Reading the interface between a helical minibinder and a GFA family protein

A lone histidine, set in a loop between acidic neighbours, marks this site on the target, a GFA family protein from Pseudomonadota. Nearby strands offered a hydrophobic patch of isoleucine, leucine and proline, bordered by further charged loops.

Target sequence: MSCTLYSGGCHCGAIRFNARLNLGDPTIRCNCSICTKSRAWIAPIPAADFTLAEGSEDVTEYRFGAEVITHCFCRKCGVKTHGRIKGESGHDELIAVSVQCFDVTVDVLNTIPRSYVDGLSDRQDREPELAGYL

Starting binder, 72 residues: NEDERELKKERKYIKFLQLALFMTVAKARRKGDEEKIRELKEVMDKIRNSKNVEDFYYYKAEFKRLVDEVLQ

This is the structural model for those sequences.
């Protein structure tokens, strides 16, 4: 199946984005501390497939640790809409899009495949022992 | 030493490579290319386990080649 252009945004409407992807491809639920606290459910896509259509001035950024990932929230309502993963040495930037922010029905959300990954142990190649809270 | 410092700096970006792997495997699986999936994962393991900068760069380049082959 080919990629589709989906619209989405934060809760209050200040941030609007478009993302081109296939929602039938697996998405990520990670157990690392930031992902657990933010209830992150992400779809990684090339930055070229992501457009911040409105509200770039309303994005609050957060970086920590090695600062490879910039976590982006709406400054008005607090919803995390996406993350930017810095590319290096000829690699393109990636965007981690918050899947819950897409303008799709709950029935569609329910069908999206999920992969649970153990980021807390820095083993994104395996599932965590506990995943029921993700 | 200089090699250890350089390797530590480069390893900060393994998270990026893992996300790229995730996307690329999904595409390869859609094409039914199980051999490419195996190759991608094997090279990623070699990147993760590299003990020196020369091996890290070698396998990173191999990984990019495999990614480009899938995404073309």
């Amino acid at each position: 199946m080919s990629c589709t252009l989906y619209s989405g945004g934060c809760h209050c409407g200040a941030i609007r984005f478009n993302a081109r992807l296939n929602l039938g491809d697996p998405t990520i639920r990670c157990n690392c501390s930031i992902c657990t606290k933010s209830r992150a459910w992400i779809a990684p896509i090339p930055a070229a497939d992501f457009t911040l259509a409105e509200g770039s001035e309303d994005v609050t950024e957060y970086r920590f640790g090695a600062e490879v990932i910039t976590h982006c929230f709406c400054r008005k309502c607090g919803v995390k809409t996406h993350g930017r993963i810095k590319g290096e040495s000829g690699h393109d930037e990636l965007i981690a899009v918050s899947v819950q922010c897409f303008d799709v029905t709950v029935d569609v959300l329910n069908t999206i495949p999920r992969s649970y990954v153990d980021g807390l142990s820095d083993r994104q190649d395996r599932e965590p022992e506990l995943a029921g809270y993700l | 030493n200089e090699d250890e410092r350089e390797l530590k700096k480069e390893r900060k970006y393994i998270k990026f490579l893992q996300l790229a792997l995730f996307m690329t495997v999904a595409k390869a699986r859609r094409k039914g290319d199980e051999e490419k999936i195996r190759e991608l994962k094997e090279v990623m393991d070699k990147i993760r386990n590299s003990k020196n900068v020369e091996d890290f760069y070698y396998y990173k380049a191999e990984f990019k080649r495999l990614v480009d082959e899938v995404l073309q």

Every structure and outcome here was computed, and none was measured.

The binder's first helix laid F16, L19, F22 and M23 across the patch, which included target I28, P44, I85 and L94. Binder R30 paired with target D25, the second helix passed target D125, and the third reached the histidine, target H91. Each trial mutated the best design so far, called the template, and was compared with it. Residues belong to the binder unless labelled as the target's.

Trial 1. M23I left predicted binding about the same. In the first helix, methionine had rested against target P44, I45, P46 and L94, and isoleucine kept all but target P46. A shorter, branched hydrophobic side chain seemed adequate here, but the starting design remained the template.

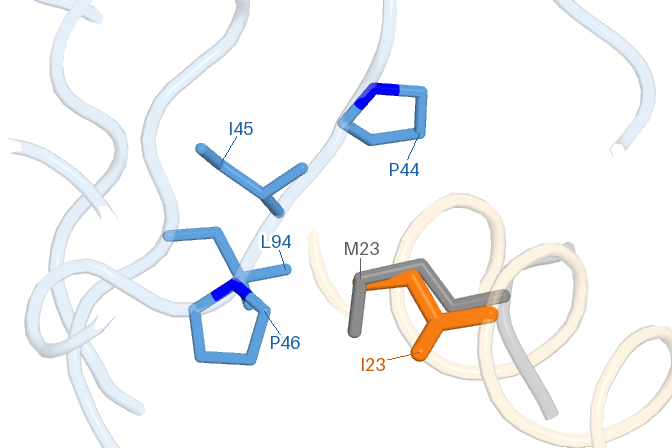
M23I, with the old side chain in gray, the new one in orange, and target P44, I45, P46 and L94 in blue. Throughout, dashed lines are the polar contacts of just the one model drawn; the discussion ignores those that don't recur across predictions.

Trial 2. K64Y brought a large predicted gain and was carried forward. The lysine in the third helix had leaned on target H91. Tyrosine kept that contact, lay against target E88 and hydrogen-bonded to it, while F16 also reached that glutamate. A ring tipped with a hydroxyl probably suited this loop by offering both a flat surface and a donor.

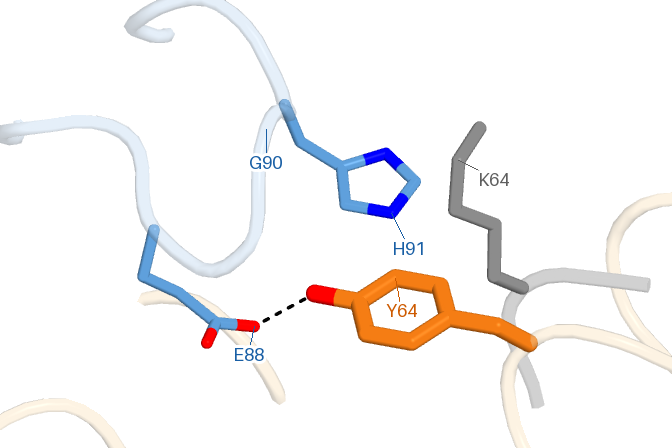
K64Y beside target E88, G90 and H91.

Trial 3. F16S was predicted to impair binding and was dropped. From the first helix, phenylalanine had covered target I85 and L94 and much of the loop between them, including target E88 and H91. Serine only grazed target V68 and I85, presumably leaving the ring's space unfilled.

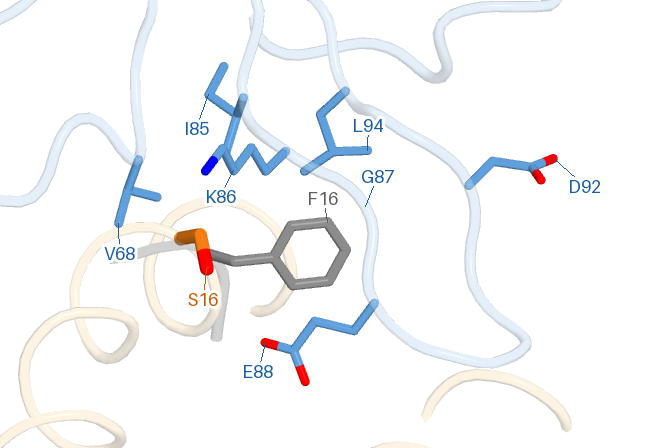
F16S among target V68, I85, K86, G87, E88 and L94.

Trial 4. With A26R, predicted binding was much weaker, and the template stood. Alanine, late in the first helix, had just brushed target P26. Arginine formed a salt bridge with target D25 and hydrogen bonds to the backbone of target P26 and P44, while K60 lost its hydrogen bond to target S89. These mostly favorable contacts did not explain the loss, though fitting a long, charged side chain here may have been costly.

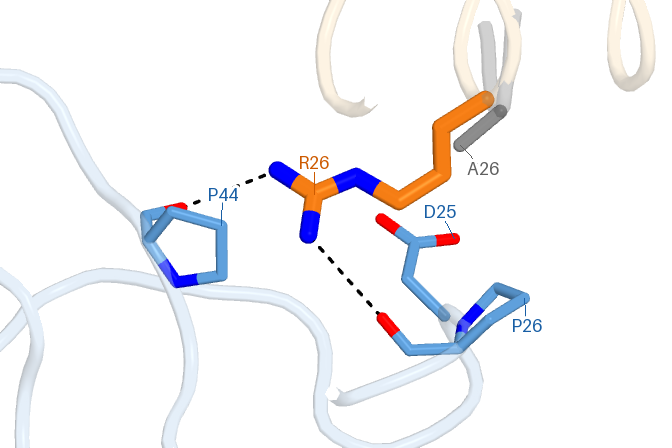
A26R near target D25, P26 and P44.

Trial 5. F16D/A20V/R48Y gave a large predicted loss and was discarded. The variant could not be placed reliably on the target, so its contacts were unknown. In the template, F16 had lain over target I85 and L94, A20 had skimmed target L94, and R48 in the second helix had paired with target D125. A carboxylate on the hydrophobic patch was a plausible cause, but its effect was not isolated.

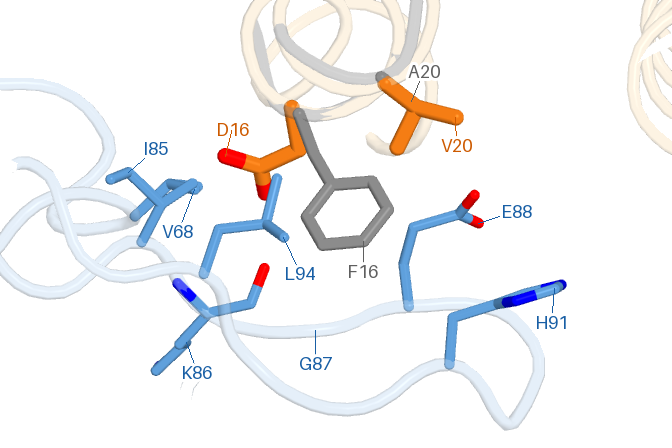
F16D/A20V laid onto the template's pose, with target I85, E88, H91 and L94.

Trial 6. The predicted effect of I14M/L19I/R30P was neutral, so the template was kept. Neither residue at position 14 held a lasting contact. I19 added target P44 and L94 to leucine's contact with target I85. Proline gave up the salt bridge from R30 to target D25, but K27 took over the pairing, which may have cushioned the change.

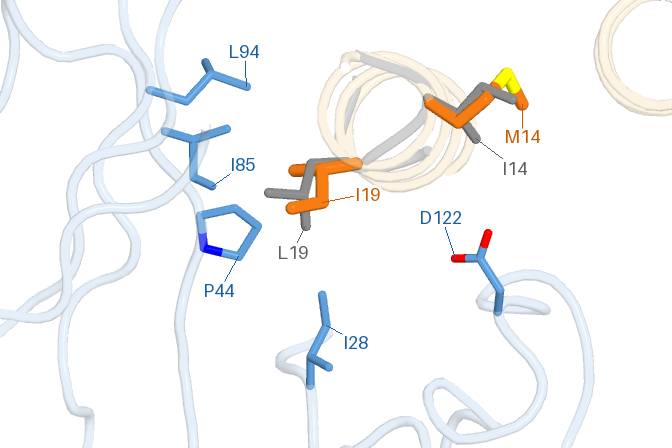
I14M/L19I with target I28, P44, I85, L94 and D122.

Trial 7. D45F/Y64V was predicted to diminish binding and was not retained. D45, in the second helix, had formed a salt bridge with target R123 while sitting near the like charge of target D125. Neither new side chain engaged the target consistently, and F16 also lost touch with target E88 and H91. Removing tyrosine from that loop probably mattered, although D45F may have contributed.

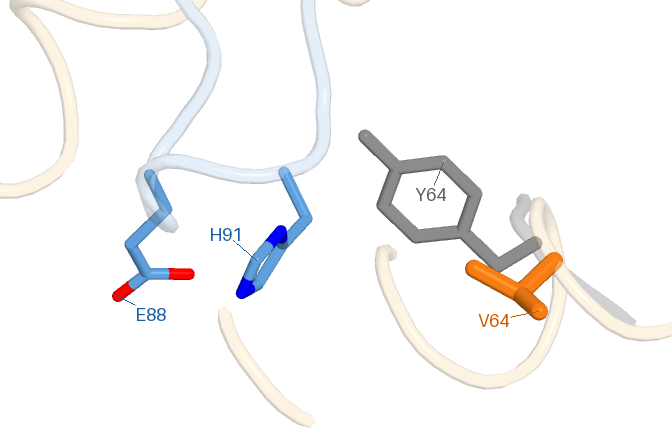
Y64V opposite target E88 and H91.

Trial 8. K15I/Q18G/R48N was predicted to improve binding and became the template. In the first helix, I15 traded a salt bridge with target D122 for packing against target I69 and Q124, while G18 surrendered a hydrogen bond to target Q124. N48 still lay against target R123 and replaced the salt bridge to target D125 with a hydrogen bond. Added hydrophobic contact and relief of repulsion between the arginines were both plausible benefits, but no mutation could be credited alone.

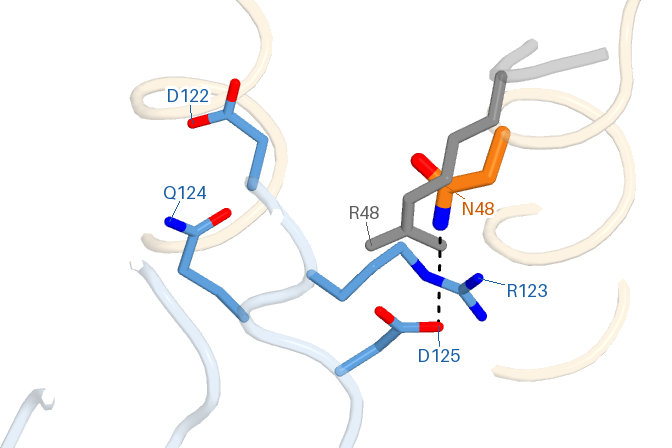
R48N alongside target D122, R123, Q124 and D125.

Trial 9. L19M/M23I/R29V made no appreciable difference to predicted binding and was not adopted. M19 kept target P44 and I85, released target L94, and reached target I28 and Q124. I23 again fell short of target P46, and position 29 stayed out of regular contact. The patch appeared to accept more than one aliphatic arrangement.

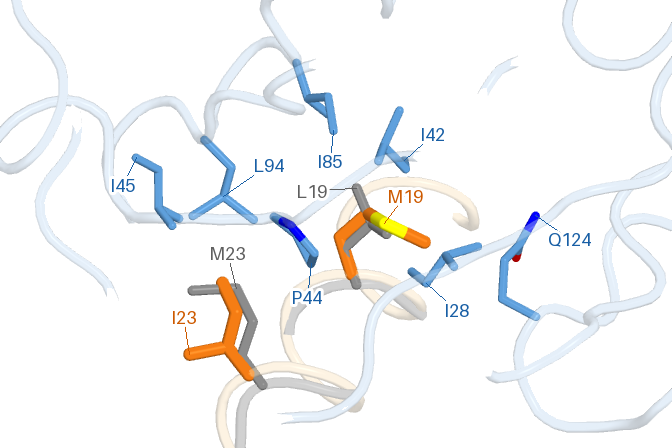
L19M/M23I over target I28, P44, I45, I85, L94 and Q124.

Trial 10. Predicted binding was stronger with K12N/F22H, and both mutations entered the template. N12 touched target A66, as lysine had. Further along the first helix, H22 kept phenylalanine's contacts with target P26, I28 and P44, lost target T27 and S115, and hydrogen-bonded to the backbone of target P26. A ring able to satisfy a backbone group may have suited this edge of the patch, though the mutations were not tested separately.

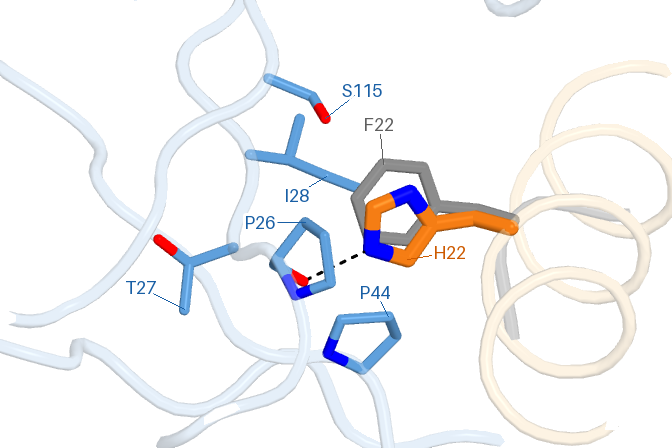
F22H with target P26, T27, I28, P44 and S115.

Trial 11. K60R left predicted binding essentially unchanged, and lysine stayed. Both side chains formed a salt bridge from the third helix to target E88. Arginine rested against target S89 where lysine had made a hydrogen bond, so preserving the charge pair may have been enough.

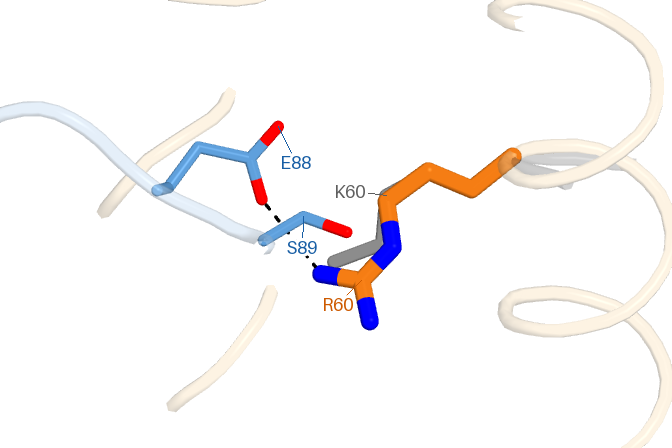
K60R next to target E88 and S89.

Trial 12. For N12E the predicted effect was negative, and asparagine was kept. Glutamate still touched target A66, while K60 lost its hydrogen bond to target S89. The local contact offered no explanation, but extra negative charge may have been unwelcome at an already acidic site.

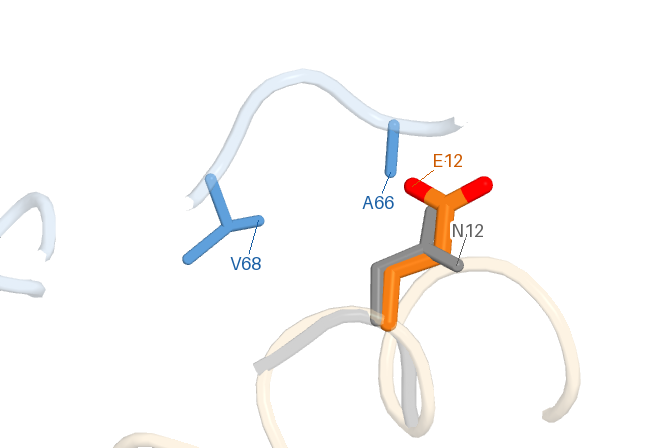
N12E beside target A66 and V68.

Trial 13. N48S/Y64F produced a predicted loss and was set aside. S48 hydrogen-bonded to target R123 in place of target D125. F64 stayed against target H91 and touched target S89, but lost both the packing and the hydrogen bond with target E88. Either lost bond to a carboxylate could have been responsible.

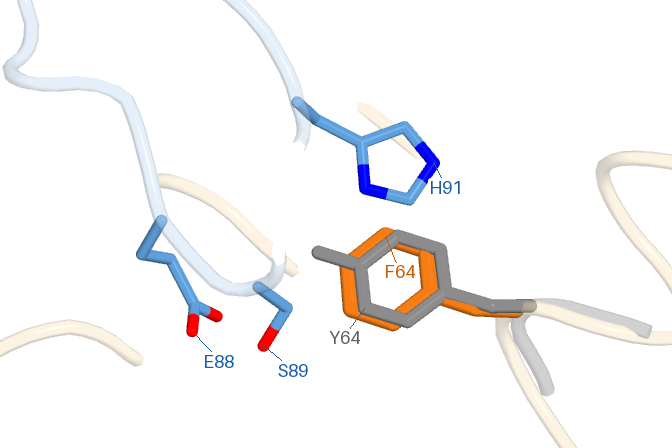
Y64F with target E88, S89 and H91.

Trial 14. N12H/I14Q/R30K was predicted to impair binding severely, leaving the template as it was. H12 still met target A66, and K30 preserved the salt bridge to target D25. Q14 lost isoleucine's contact with target D122 and scarcely reached target Q124. Elsewhere, Y13 left target E88 and A26 left target D25, while D68 gained a hydrogen bond to target H91. These modest shifts did not account for so large a loss.

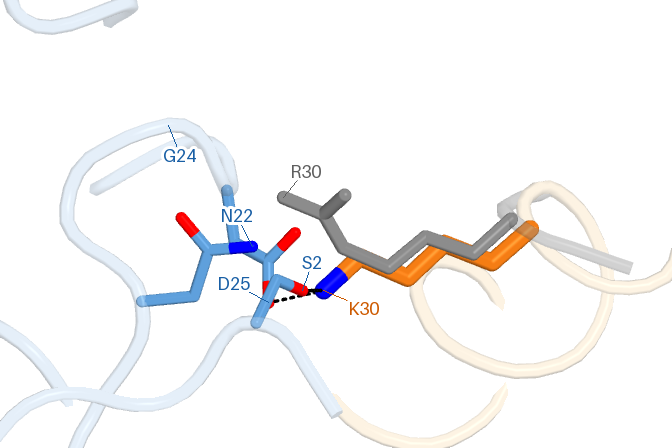
R30K near target N22, G24 and D25.

Trial 15. H22R/M23L had a strongly negative predicted effect and was rejected. L23 retained all of methionine's partners. R22 kept target I28 but abandoned target P26 and P44, hydrogen-bonding instead to target S115 and the backbone of target Q124. L19 also lost target L94. The contacts pointed toward removal of the ring at position 22, without excluding a cost from leucine.

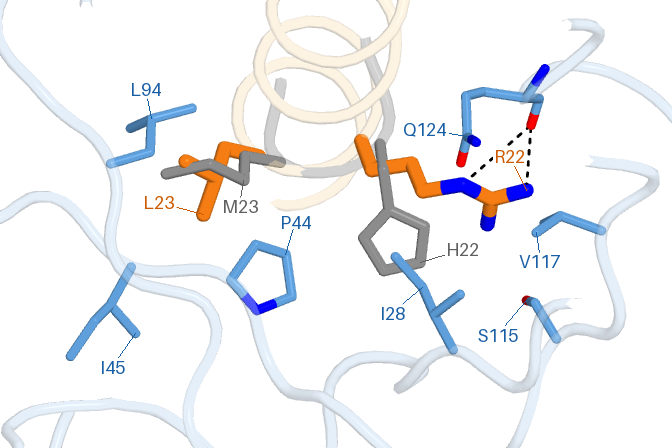
H22R/M23L among target I28, P44, I45, L94, S115 and Q124.

Trial 16. Predicted binding was far weaker with M23V/A26Y/Y64R, which went no further. V23 lost methionine's seat on the strands and only brushed target P26. Y26 exchanged alanine's contact with target D25 for one with target P26 and a hydrogen bond to the backbone of target G24. R64 no longer held target E88 or H91. Lost packing in separate regions and added bulk at position 26 could all have contributed.

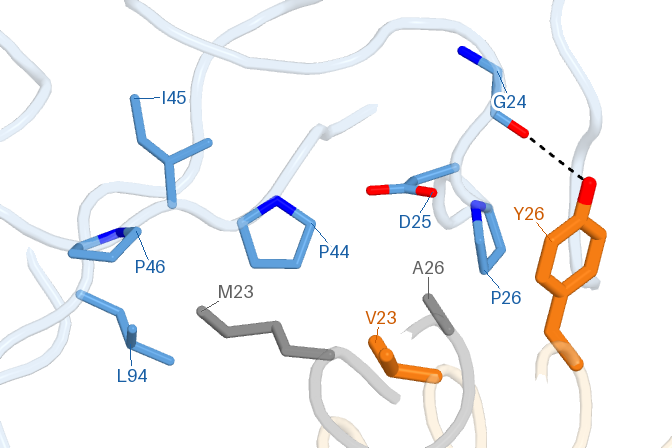
M23V/A26Y with target G24, D25, P26, P44, P46 and L94.

Trial 17. F16I/L19F was predicted to diminish binding, and the template was retained. I16 touched target V68, K86 and E88 but no longer reached target I85, G87, H91 or L94. F19 kept target P44 and I85 and exchanged target L94 for target I28. A ring one helical turn along apparently could not replace the one at position 16.

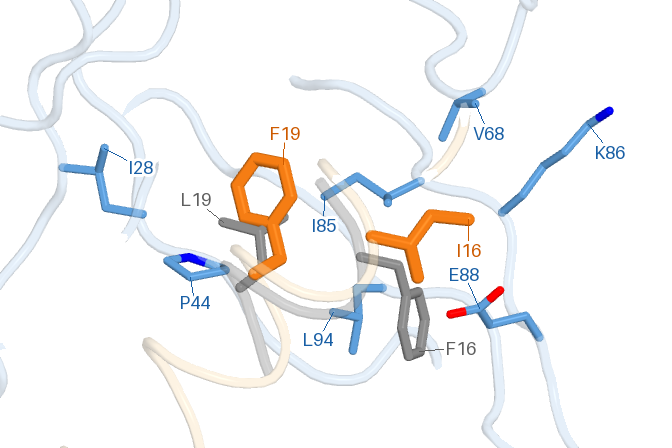
F16I/L19F with target I28, P44, V68, I85, E88 and L94.

Trial 18. I15F/Y64F led to a predicted loss and was not kept. F15 maintained contact with target I69 and Q124 and added target I85. F64 again lay against target S89 and H91 without engaging target E88. Together with trial 13, this suggested that the tyrosine hydroxyl mattered, although neither trial isolated it.

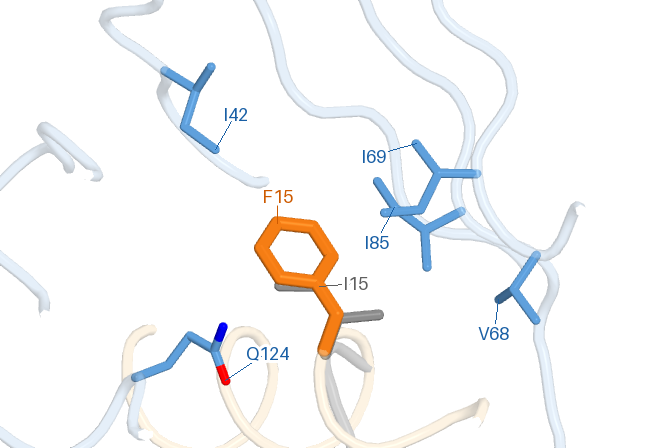
I15F among target I42, V68, I69, I85 and Q124.

Trial 19. With M23I/R30D, predicted binding was weaker, and the template stood. I23 lost target P46 as before, and D30 replaced the salt bridge to target D25 with a like charge. The hydrogen bond from H22 moved from the backbone of target P26 to that of target Q124. Because M23I alone had been neutral in the starting design, repulsion at position 30 was the likelier cause.

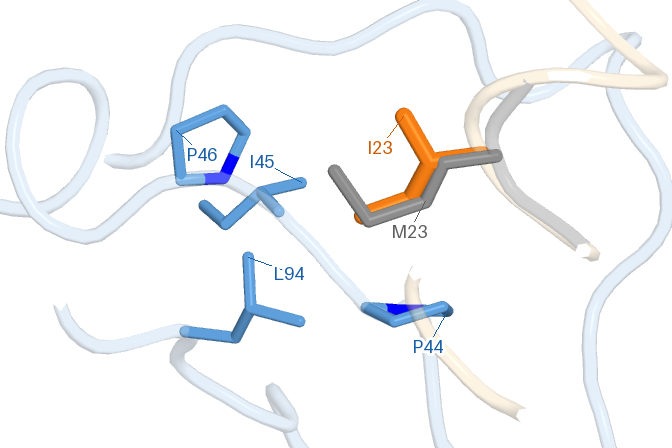
M23I against target P44, I45, P46 and L94.

The best design overall emerged from trial 10 and carried K12N/K15I/Q18G/F22H/R48N/K64Y. Its predicted binding was far stronger than that of the starting binder, and its interface was modelled with confidence.

Final binder: NEDERELKKERNYIIFLGLALHMTVAKARRKGDEEKIRELKEVMDKINNSKNVEDFYYYKAEFYRLVDEVLQ

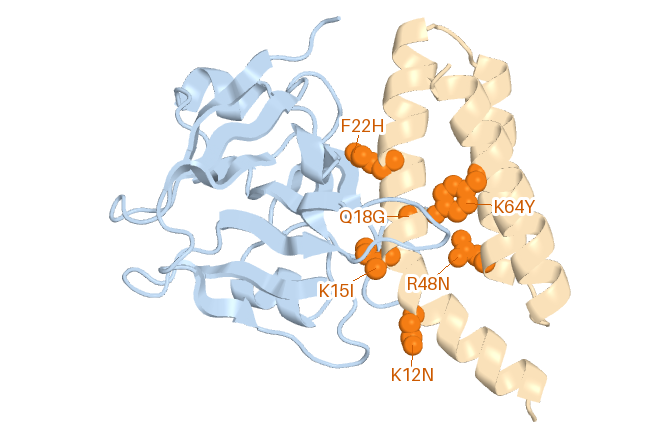
The whole final complex, with the target in pale blue, the binder in pale orange, and side chains that differ from the start as orange spheres.

The predictions favored a helix with a hydrophobic face over target P44, I85 and L94: phenylalanine at position 16 and medium-sized aliphatic residues at 19 and 23, where isoleucine and methionine both served. The clearest single gain came from tyrosine at 64, lying against target H91 and hydrogen-bonding to target E88. Lysine or arginine at 60 paired with the same glutamate. Around this core, the favored design had isoleucine at 15 toward target I69, histidine at 22 toward the backbone of target P26, and neutral asparagine at 48 beside target R123 and D125, although each arrived with other mutations.

The predictions argued against shrinking position 16, replacing the tyrosine at 64, or enlarging the alanine at 26. They also disfavored acidic residues at 12 and 30 and, less certainly, arginine at 22. Extra salt bridges and hydrogen bonds did not by themselves ensure stronger predicted binding; the favored polar groups met the target's loops while leaving the hydrophobic core in place.